# Tuning a minibinder against clathrin heavy chain

The surface covered by this binder was a mostly helical patch of clathrin heavy chain, from Bilateria. It offered nonpolar and aromatic side chains, with charged and polar groups scattered among them. The binder, a 66-residue miniprotein, met it mainly through its second and fourth helices.

Target sequence: SGNWEDLVKFLQTARKKARESYVETELIFALAKTNCLAELEEFIHGPNDAHIQQVDDRCYDEKMYEAKLLYNNVSTFGRLASTLVHLGEYQAAVDGARKANSTRTWKEVCFVCVDGKEFRPAQMCSLHIVVHADELEELINYYQDRGYFEELITMLEAALGLERAHMGMFTELAILYSKFKPQKMREHLE

Starting binder sequence: MRRRRRRLRDLSDDIIEEVRESFYPADSPEEAKEAAERLIDRHPDSDNREGMFYAIILVIILLVEA

The two are predicted to dock like this:
């Protein structure tokens, strides 16, 4: 009880310092042991590097079993989406990513779509990633490193329509406009 | 098509990072305006002043329009 709660706090702190698969996997079980199912669901749907095989191997009690069922459901649709996007079934992969509803899955589908120059599906995935401010830098760099500046601008413009737009979105879009589209900036001033 | 030939490097990386550090913590248009004023005051004659100025103004406009 208290030992598990202390472990959750430790693992959450360790996770902030380094994203390691074993730390993320242990956090799943510690959250299950402390009956923090809402926090567990949020963690599973967010970005994480938990090792799926270790989760399957370690679920032996009722709380752990519930955690395994939740994790397997997210993992099952995530594996499906990954398979579909690599087969070139981009819309089906987006649909699978929506069912998994995890940032890890959204990022995998998104990046494969960007690699394949499938910018509409990539944008659909990106909108589910950008709402997490800590994911913004990696996403932007993925587009920029490949020279897809117009596609990045279009994606960030769409992100401003999200209910949960944050200052990073406005800031990065403004930087891109200032470098690449000064005429667009003047349209906003008028 | 001009998208792959446009340069992000027209603004120095130091200025870009300072813009990010100034605006990412802002939670309101008022805080963003204060951040913009501080940036302008710190960079009166920068070679990147035009790009910085555009970025600052555009952050405010986009925030107000949202």
């Amino acid at each position: 009880s208290g030992n598990w709660e202390d472990l959750v706090k430790f693992l959450q702190t360790a996770r902030k310092k380094a994203r390691e698969s074993y730390v993320e996997t242990e956090l799943i079980f510690a959250l299950a042991k402390t009956n923090c199912l809402a926090e567990l669901e949020e963690f599973i749907h967010g970005p994480n590097d938990a090792h799926i095989q270790q989760v399957d191997d370690r679920c032996y009690d009722e709380k752990m079993y519930e955690a395994k069922l939740l994790y397997n459901n997210v993992s099952t649709f995530g594996r499906l989406a990954s398979t579909l996007v690599h087969l070139g079934e981009y819309q089906a992969a987006v649909d699978g990513a929506r069912k998994a509803n995890s940032t890890r899955t959204w990022k995998e589908v998104c990046f494969v779509c960007v690699d394949g120059k499938e910018f509409r599906p990539a944008q659909m995935c990106s909108l589910h990633i950008v709402v997490h401010a800590d994911e913004l830098e990696e996403l932007i760099n993925y587009y920029q490193d490949r020279g897809y500046f117009e596609e990045l601008i279009t994606m960030l413009e769409a992100a401003l329509g999200l209910e949960r737009a944050h200052m990073g979105m406005f800031t990065e879009l403004a930087i891109l406009y200032s470098k690449f589209k000064p005429q667009k900036m003047r349209e906003h001033l008028e | 098509m001009r998208r792959r030939r446009r340069r992000l490097r027209d603004l120095s990386d130091d200025i870009i990072e300072e813009v990010r550090e100034s605006f990412y913590p802002a939670d309101s248009p008022e805080e963003a305006k204060e951040a913009a004023e501080r940036l302008i005051d710190r960079h009166p004659d920068s070679d990147n002043r035009e790009g910085m100025f555009y970025a600052i103004i555009l952050v405010i406009i986009l925030l107000v329009e949202a």

Every structure and outcome described here was predicted by modelling, and none was checked by experiment.

Positions 1 to 66 below belong to the binder, and residues numbered above 100 belong to the target. At the start, the binder's fourth helix lay along target residues from M167 to L189, while its second helix met M167, G168, T171, E172 and I175. Each variant was built from the running best and compared with it.

## Variant 1: position 55

Swapping A to R at position 55 was disfavored by the calculation. The binder's A55, in the fourth helix, had only grazed the target's A174 and S178, and with arginine there the complex could not be modelled reliably. A long, charged side chain was probably hard to accommodate beside these small, uncharged residues. The starting design remained the running best.

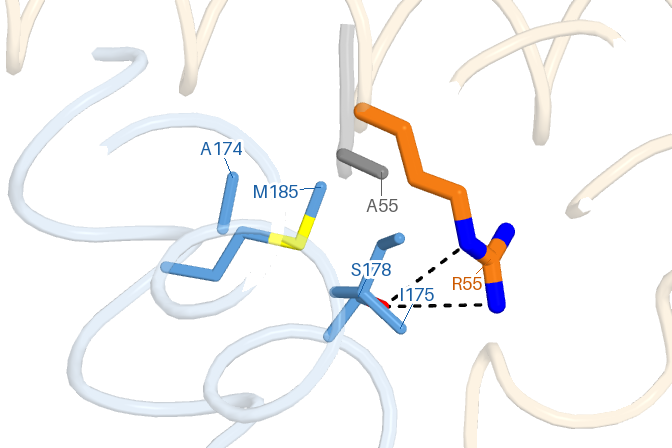
A to R at position 55 near target A174, I175, S178 and M185, with the old side chain in gray, the new one in orange and target residues in blue. These views use one predicted model apiece and draw its polar contacts as dashes; the description keeps to bonds found in a majority of the models.

## Variant 2: positions 4 and 24

Changing R to F at position 4 and Y to W at position 24 produced a large predicted loss. R4, in the first helix, had made no lasting contact with the target. Y24, in the second, had rested against G168, T171 and E172 and hydrogen-bonded to E172. The variant yielded no dependable binding pose. Tryptophan is bulkier and lacks tyrosine's hydroxyl, making it the likelier cause, though the swaps were not separated. Neither was kept.

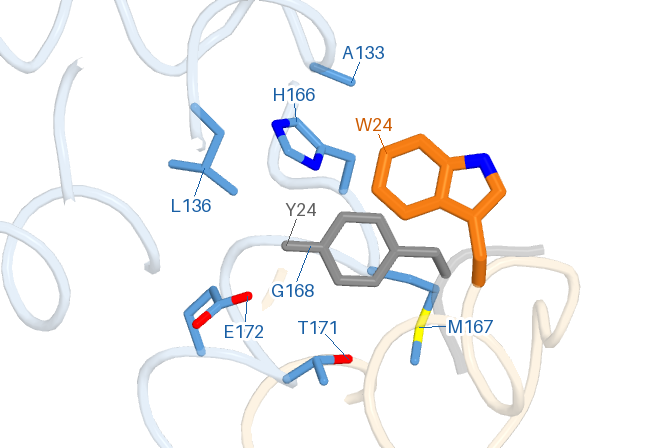
Y to W at position 24, with the variant laid onto the earlier pose near target G168, T171 and E172.

## Variant 3: positions 54 and 55

With Y to L at position 54 and A to L at position 55, predicted affinity was much higher. In the fourth helix, position 54 traded its contact with target M185 for one with L189. Position 55 went from brushing A174 and S178 to sitting firmly against A174 and I175. Elsewhere, binder R20 gained I175 and A32 gained M167, while F23 lost T171.

Leucine plausibly filled nonpolar space that alanine had left open, without the charge that arginine had brought. The credit nevertheless belonged to the pair, and both swaps entered the running best.

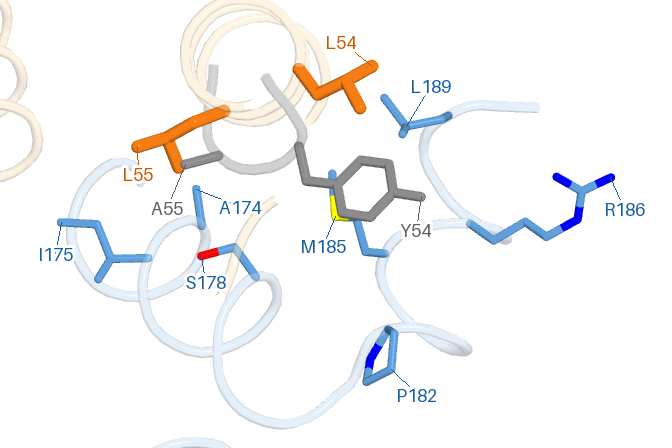
Y to L at position 54 and A to L at position 55, with target A174, I175, M185 and L189.

## Variant 4: positions 16 and 58

Swapping I to F at position 16 and L to M at position 58 left predicted affinity essentially unchanged. In the second helix, F16 kept the contact with target I175 and added K179. In the fourth, M58 touched the same residues as leucine had: A174, Y177, M185 and H188. However, binder L62 lost its contact with H188, and E65 lost its hydrogen bond to that residue. Gains and losses may have cancelled, and the running best stood.

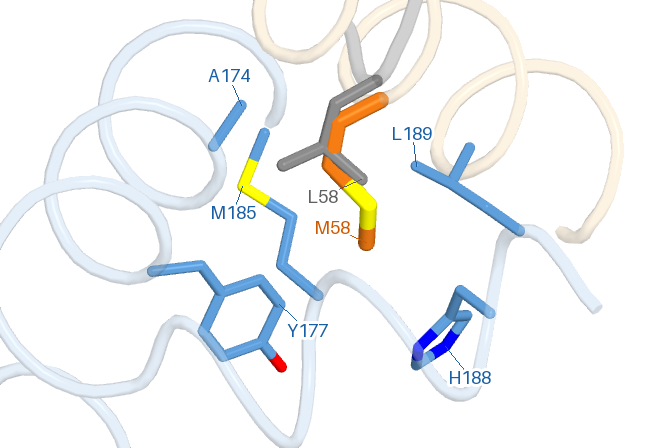
L to M at position 58, among target A174, Y177, M185 and H188.

## Variant 5: position 63

The swap of L to I at position 63 made no appreciable difference in silico. Both side chains, near the end of the fourth helix, lay against target M167 and F170, although the variant lost the contacts of binder F23 with M167 and V59 with T171. This site seemed to accept either shape of aliphatic side chain. Leucine stayed.

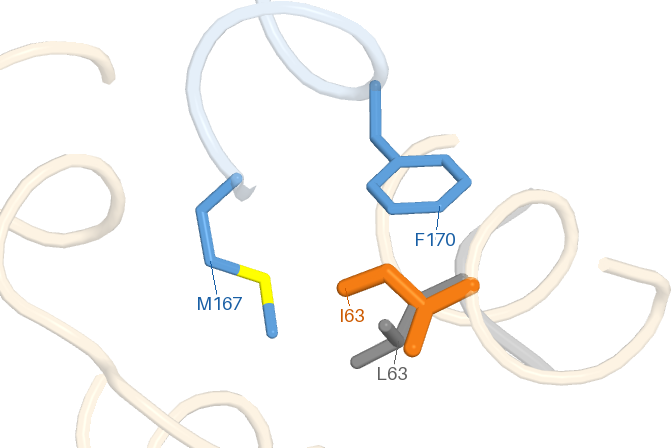
L to I at position 63, beside target M167 and F170.

## Variant 6: position 26

Changing A to K at position 26 was predicted to weaken binding sharply. This loop residue made only glancing contact with target M167 before and after, so the contacts did not explain the result. Lysine may have disturbed the loop or brought charge too near a nonpolar patch. Alanine was retained.

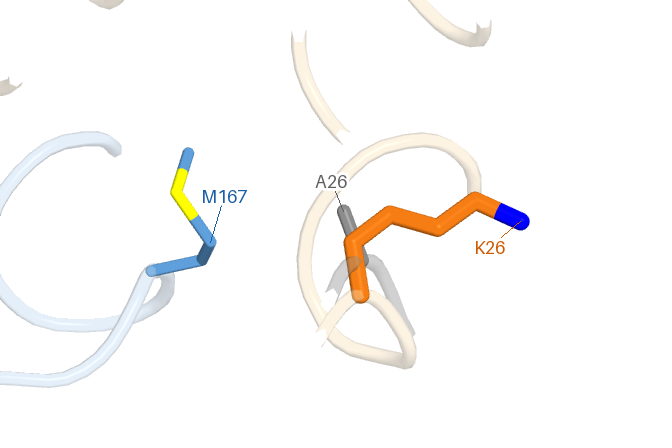
A to K at position 26, near target M167.

## Variant 7: positions 24, 26 and 65

A variant combining Y to H at position 24, A to I at position 26 and E to L at position 65 underperformed badly in silico. In the running best, Y24 touched target L136, G168, T171 and E172 and hydrogen-bonded to E172. A26 skimmed M167, and E65, in the fourth helix, hydrogen-bonded to H188.

No trustworthy pose emerged for the variant. Histidine is shorter than tyrosine, isoleucine adds bulk to the loop, and leucine's side chain cannot hydrogen-bond, so any of the swaps could have contributed. All were discarded.

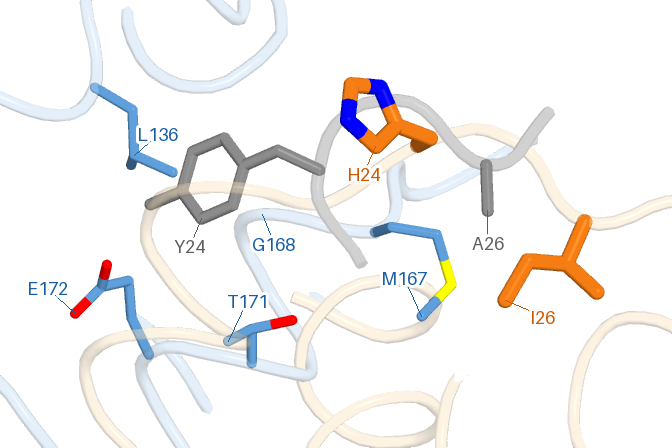
Y to H at position 24 and A to I at position 26, with the variant laid onto the earlier pose near target L136, M167 and E172.

## Variant 8: positions 8, 24 and 65

Predicted affinity was lower after swapping L to I at position 8, Y to F at position 24 and E to D at position 65. In the first helix, I8 sat more closely against target S178 and M185 than leucine had. F24 kept L136 and G168 but lost T171 and E172, including the hydrogen bond. The shorter D65 only brushed H188, and binder V59 lost A174.

Phenylalanine is tyrosine without the hydroxyl, so the result was consistent with that group anchoring the ring to E172, though the other swaps clouded the comparison. The running best did not change.

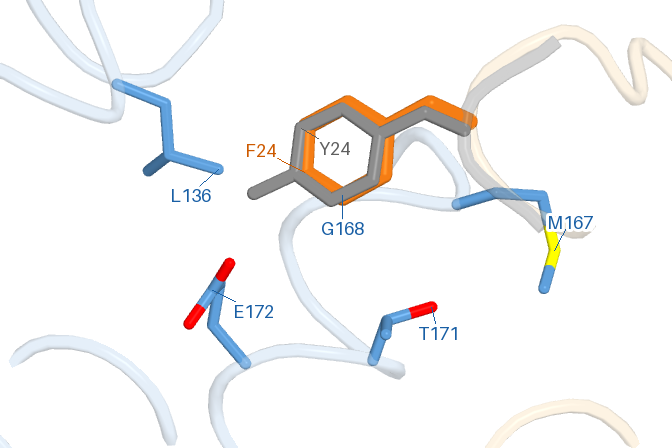
Y to F at position 24, with target L136, G168, T171 and E172.

## Variant 9: positions 8, 59 and 61

Together, L to A at position 8, V to I at position 59 and I to S at position 61 were favored by the calculation. A8 settled against target M185, which leucine had only skimmed. In the fourth helix, I59 kept valine's contacts with T171 and A174 while bringing an extra carbon. Position 61 gave up its packing against H188 and L189, and the serine instead hydrogen-bonded to the backbone of H188.

A small polar residue can suit a spot where backbone groups are accessible, but no swap was tested alone. All three were carried forward.

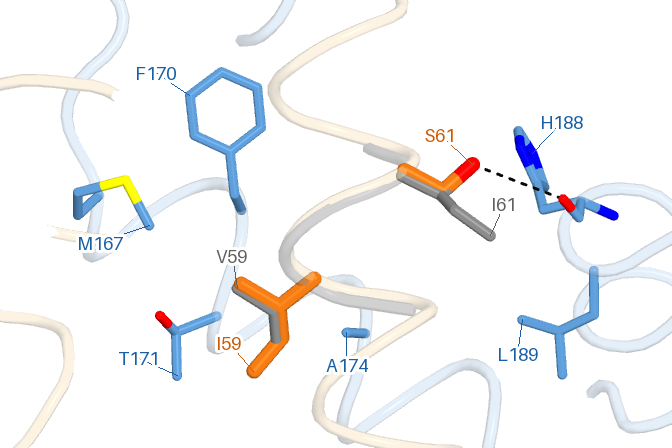
V to I at position 59 and I to S at position 61, with target T171, A174, H188 and L189.

## Variant 10: position 5

Swapping R to E at position 5 was predicted to strengthen binding. The arginine, in the first helix, had found no stable partner on the target. Glutamate formed a salt bridge with R186 and lay against M185. Binder M1 also gained a contact with P182, and L54 with M185.

Reversing the charge probably turned repulsion from R186 into attraction, drawing the binder's arginine-rich N-terminus onto the target. This variant became the running best.

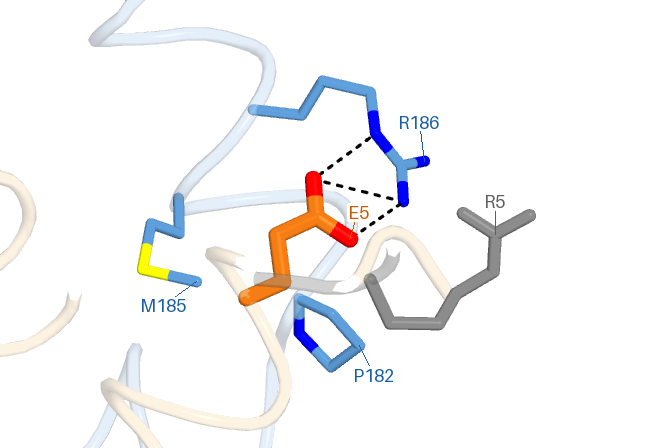
R to E at position 5, with the old binder laid onto the new pose near target P182, M185 and R186.

## Variant 11: position 65

The calculation was indifferent to swapping E to Q at position 65. Glutamine preserved the hydrogen bond to target H188, and binder L62 picked up F170. Since the amide has about the same reach as the acid, the negative charge appeared unnecessary here. The swap was not adopted.

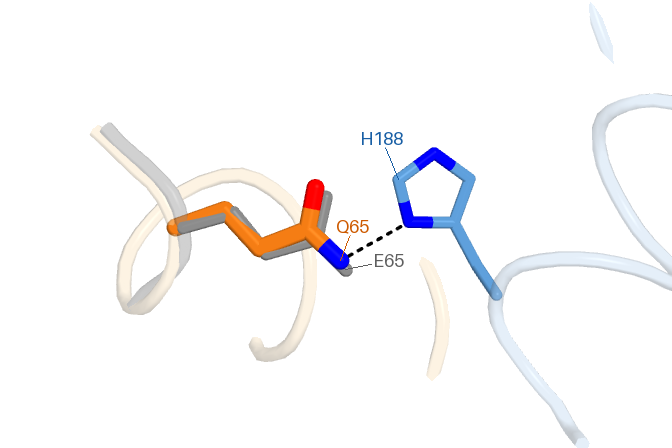
E to Q at position 65, beside target H188.

## Variant 12: position 65

Changing E to N at position 65 brought neither a predicted gain nor a predicted loss. The shorter asparagine made only faint contact with target H188 and lost the hydrogen bond. That bond therefore seemed to contribute little, which suggested that its loss had not been the main problem in variants 7 and 8. Glutamate remained.

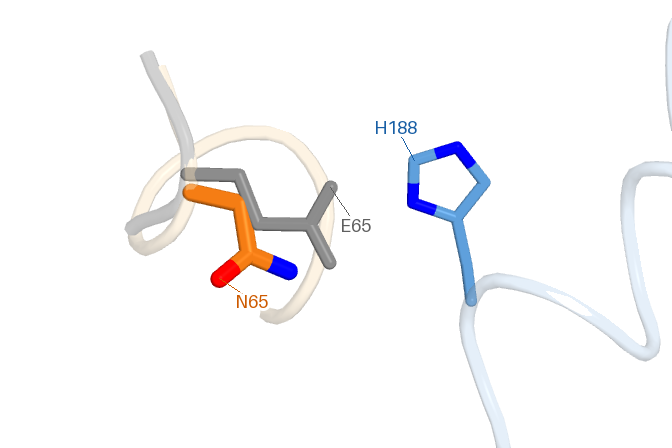
E to N at position 65, beside target H188.

## Variant 13: positions 24 and 58

Swapping Y to H at position 24 and L to V at position 58 was strongly disfavored by the calculation. H24 lost tyrosine's contacts with target G168, T171 and E172, hydrogen bond included, and merely grazed M167. V58 kept A174, M185 and H188 but no longer reached Y177.

Binder P25 gained A133 and S61 made further contact with H188, but M1 lost P182, and both E5 and L54 lost M185. Shortening two well-seated side chains probably loosened the interface, in unknown proportions. Both swaps were dropped.

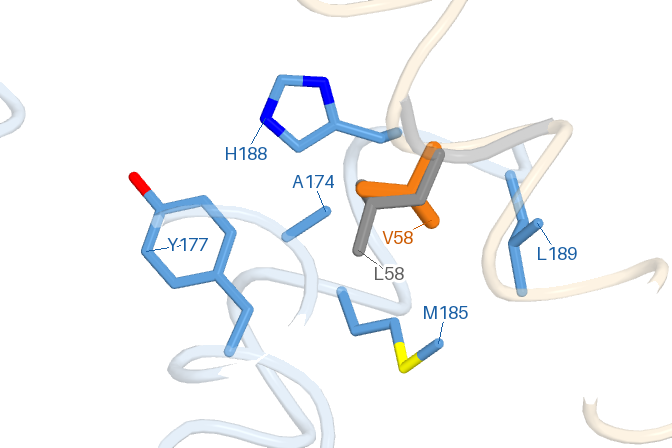
L to V at position 58, among target A174, Y177, M185 and H188.

## Variant 14: positions 8, 54 and 58

A large predicted loss followed the swaps of A to V at position 8, L to F at position 54 and L to W at position 58. Alanine had lightly touched target S178, whereas V8 made no lasting contact. F54 kept M185 and L189, while W58 retained A174, Y177 and M185 but exchanged H188 for K184.

Binder S61 lost its backbone hydrogen bond to H188, M1 lost P182, and E5 lost M185. The added bulk may have pushed neighboring residues off the target, though no single swap could be blamed. None was kept.

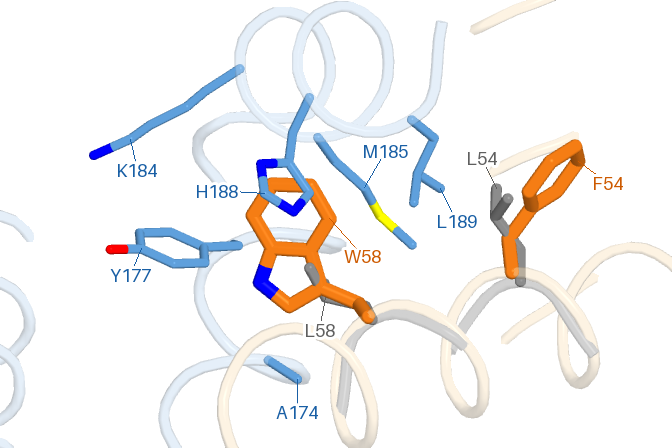
L to W at position 58 and L to F at position 54, with target Y177, K184, M185, H188 and L189.

## Variant 15: position 23

With F to W at position 23, predicted affinity was far lower. This second-helix residue kept target M167 and added T171, and binder I59 gained F170. Yet the neighboring Y24 lost its packing against E172, and E5 lost M185. The larger ring may have won its extra contact by displacing more useful ones. Phenylalanine stayed in the running best.

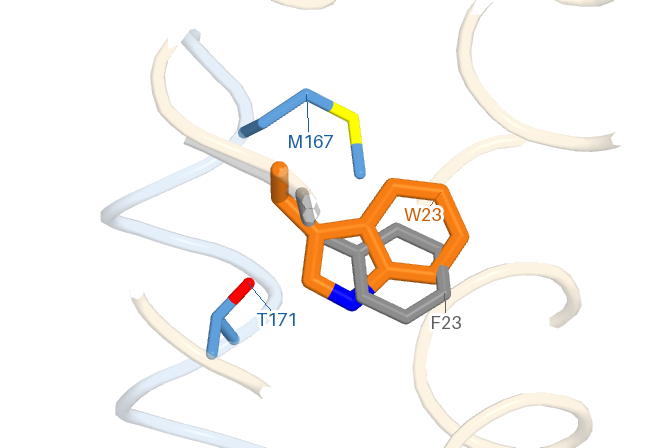
F to W at position 23, beside target M167 and T171.

## Variant 16: position 58

The variant carrying L to F at position 58 underperformed in silico. Phenylalanine kept all of leucine's partners and added target L189, while binder S61 gained a hydrogen bond to H188 and L62 gained F170. However, E5 lost both M185 and its salt bridge with R186, and M1 lost P182. A rigid ring here may have shifted the binder enough to release its N-terminus. Leucine was retained.

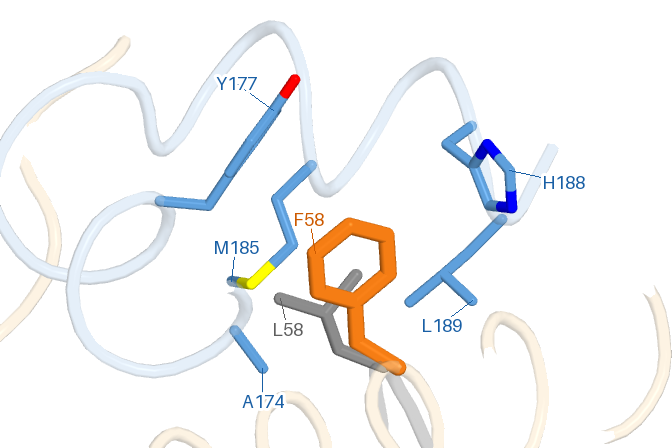
L to F at position 58, among target A174, Y177, M185, H188 and L189.

## Variant 17: positions 1 and 16

Changing M to L at position 1 and I to A at position 16 was predicted to weaken binding substantially. At the binder's N-terminal tip, leucine failed to hold methionine's contact with target P182. A16 still touched I175, though with a much smaller side chain, and both E5 and L54 lost M185. Reduced nonpolar burial at either site could have been responsible. Neither swap was carried forward.

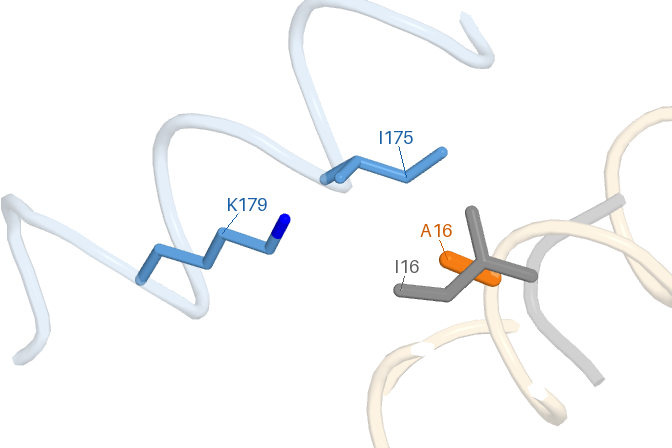
I to A at position 16, near target I175 and K179.

## The resulting design

The best design overall was variant 10, which carried E5, A8, L54, L55, I59 and S61 in place of the original residues. It far outperformed the starting binder in silico, and its interface was modelled with confidence.

Final binder sequence: MRRRERRARDLSDDIIEEVRESFYPADSPEEAKEAAERLIDRHPDSDNREGMFLLIILIISLLVEA

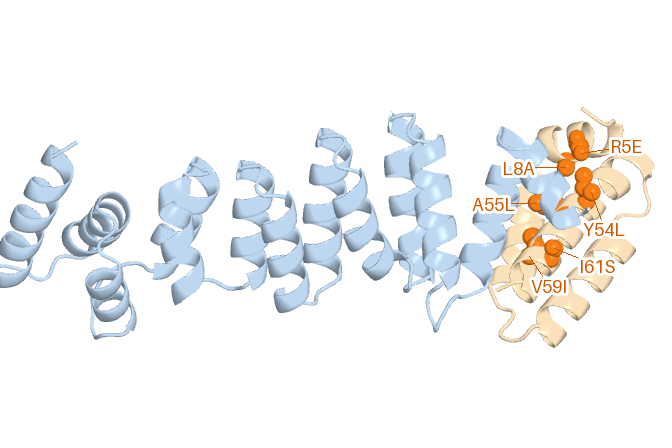
The whole final complex, with the target in pale blue, the binder in pale orange and side chains that differ from the start as orange spheres.

## What this target wants from a binder

The predictions favored medium-sized aliphatic side chains along the binder's fourth helix. L54 and L55, introduced together in the largest predicted gain, covered target M185 and L189, and A174 and I175, respectively. L58 sat among A174, Y177, M185 and H188, with I57, I59, L62 and L63 extending the nonpolar face. Isoleucine was tolerated at 63, as was methionine at 58 in a paired swap.

On the second helix, the models favored F23 against target M167 and Y24 hydrogen-bonded to E172, supported by I16 against I175 and a salt bridge from R20 to E172. Every variant that replaced Y24 fared worse, although each carried other swaps. At the edges, the calculation favored glutamate at 5 opposite R186 and, as part of a combination, serine at 61 beside the H188 backbone. Position 65 accepted glutamate, glutamine or asparagine.

The predictions argued against arginine at 55, lysine at 26, tryptophan at 23 and aromatic rings at 58, and less directly against shrinking 16 or 58. Overall, they favored snug nonpolar packing that left the surrounding polar contacts intact, with an acidic side chain facing the target's R186.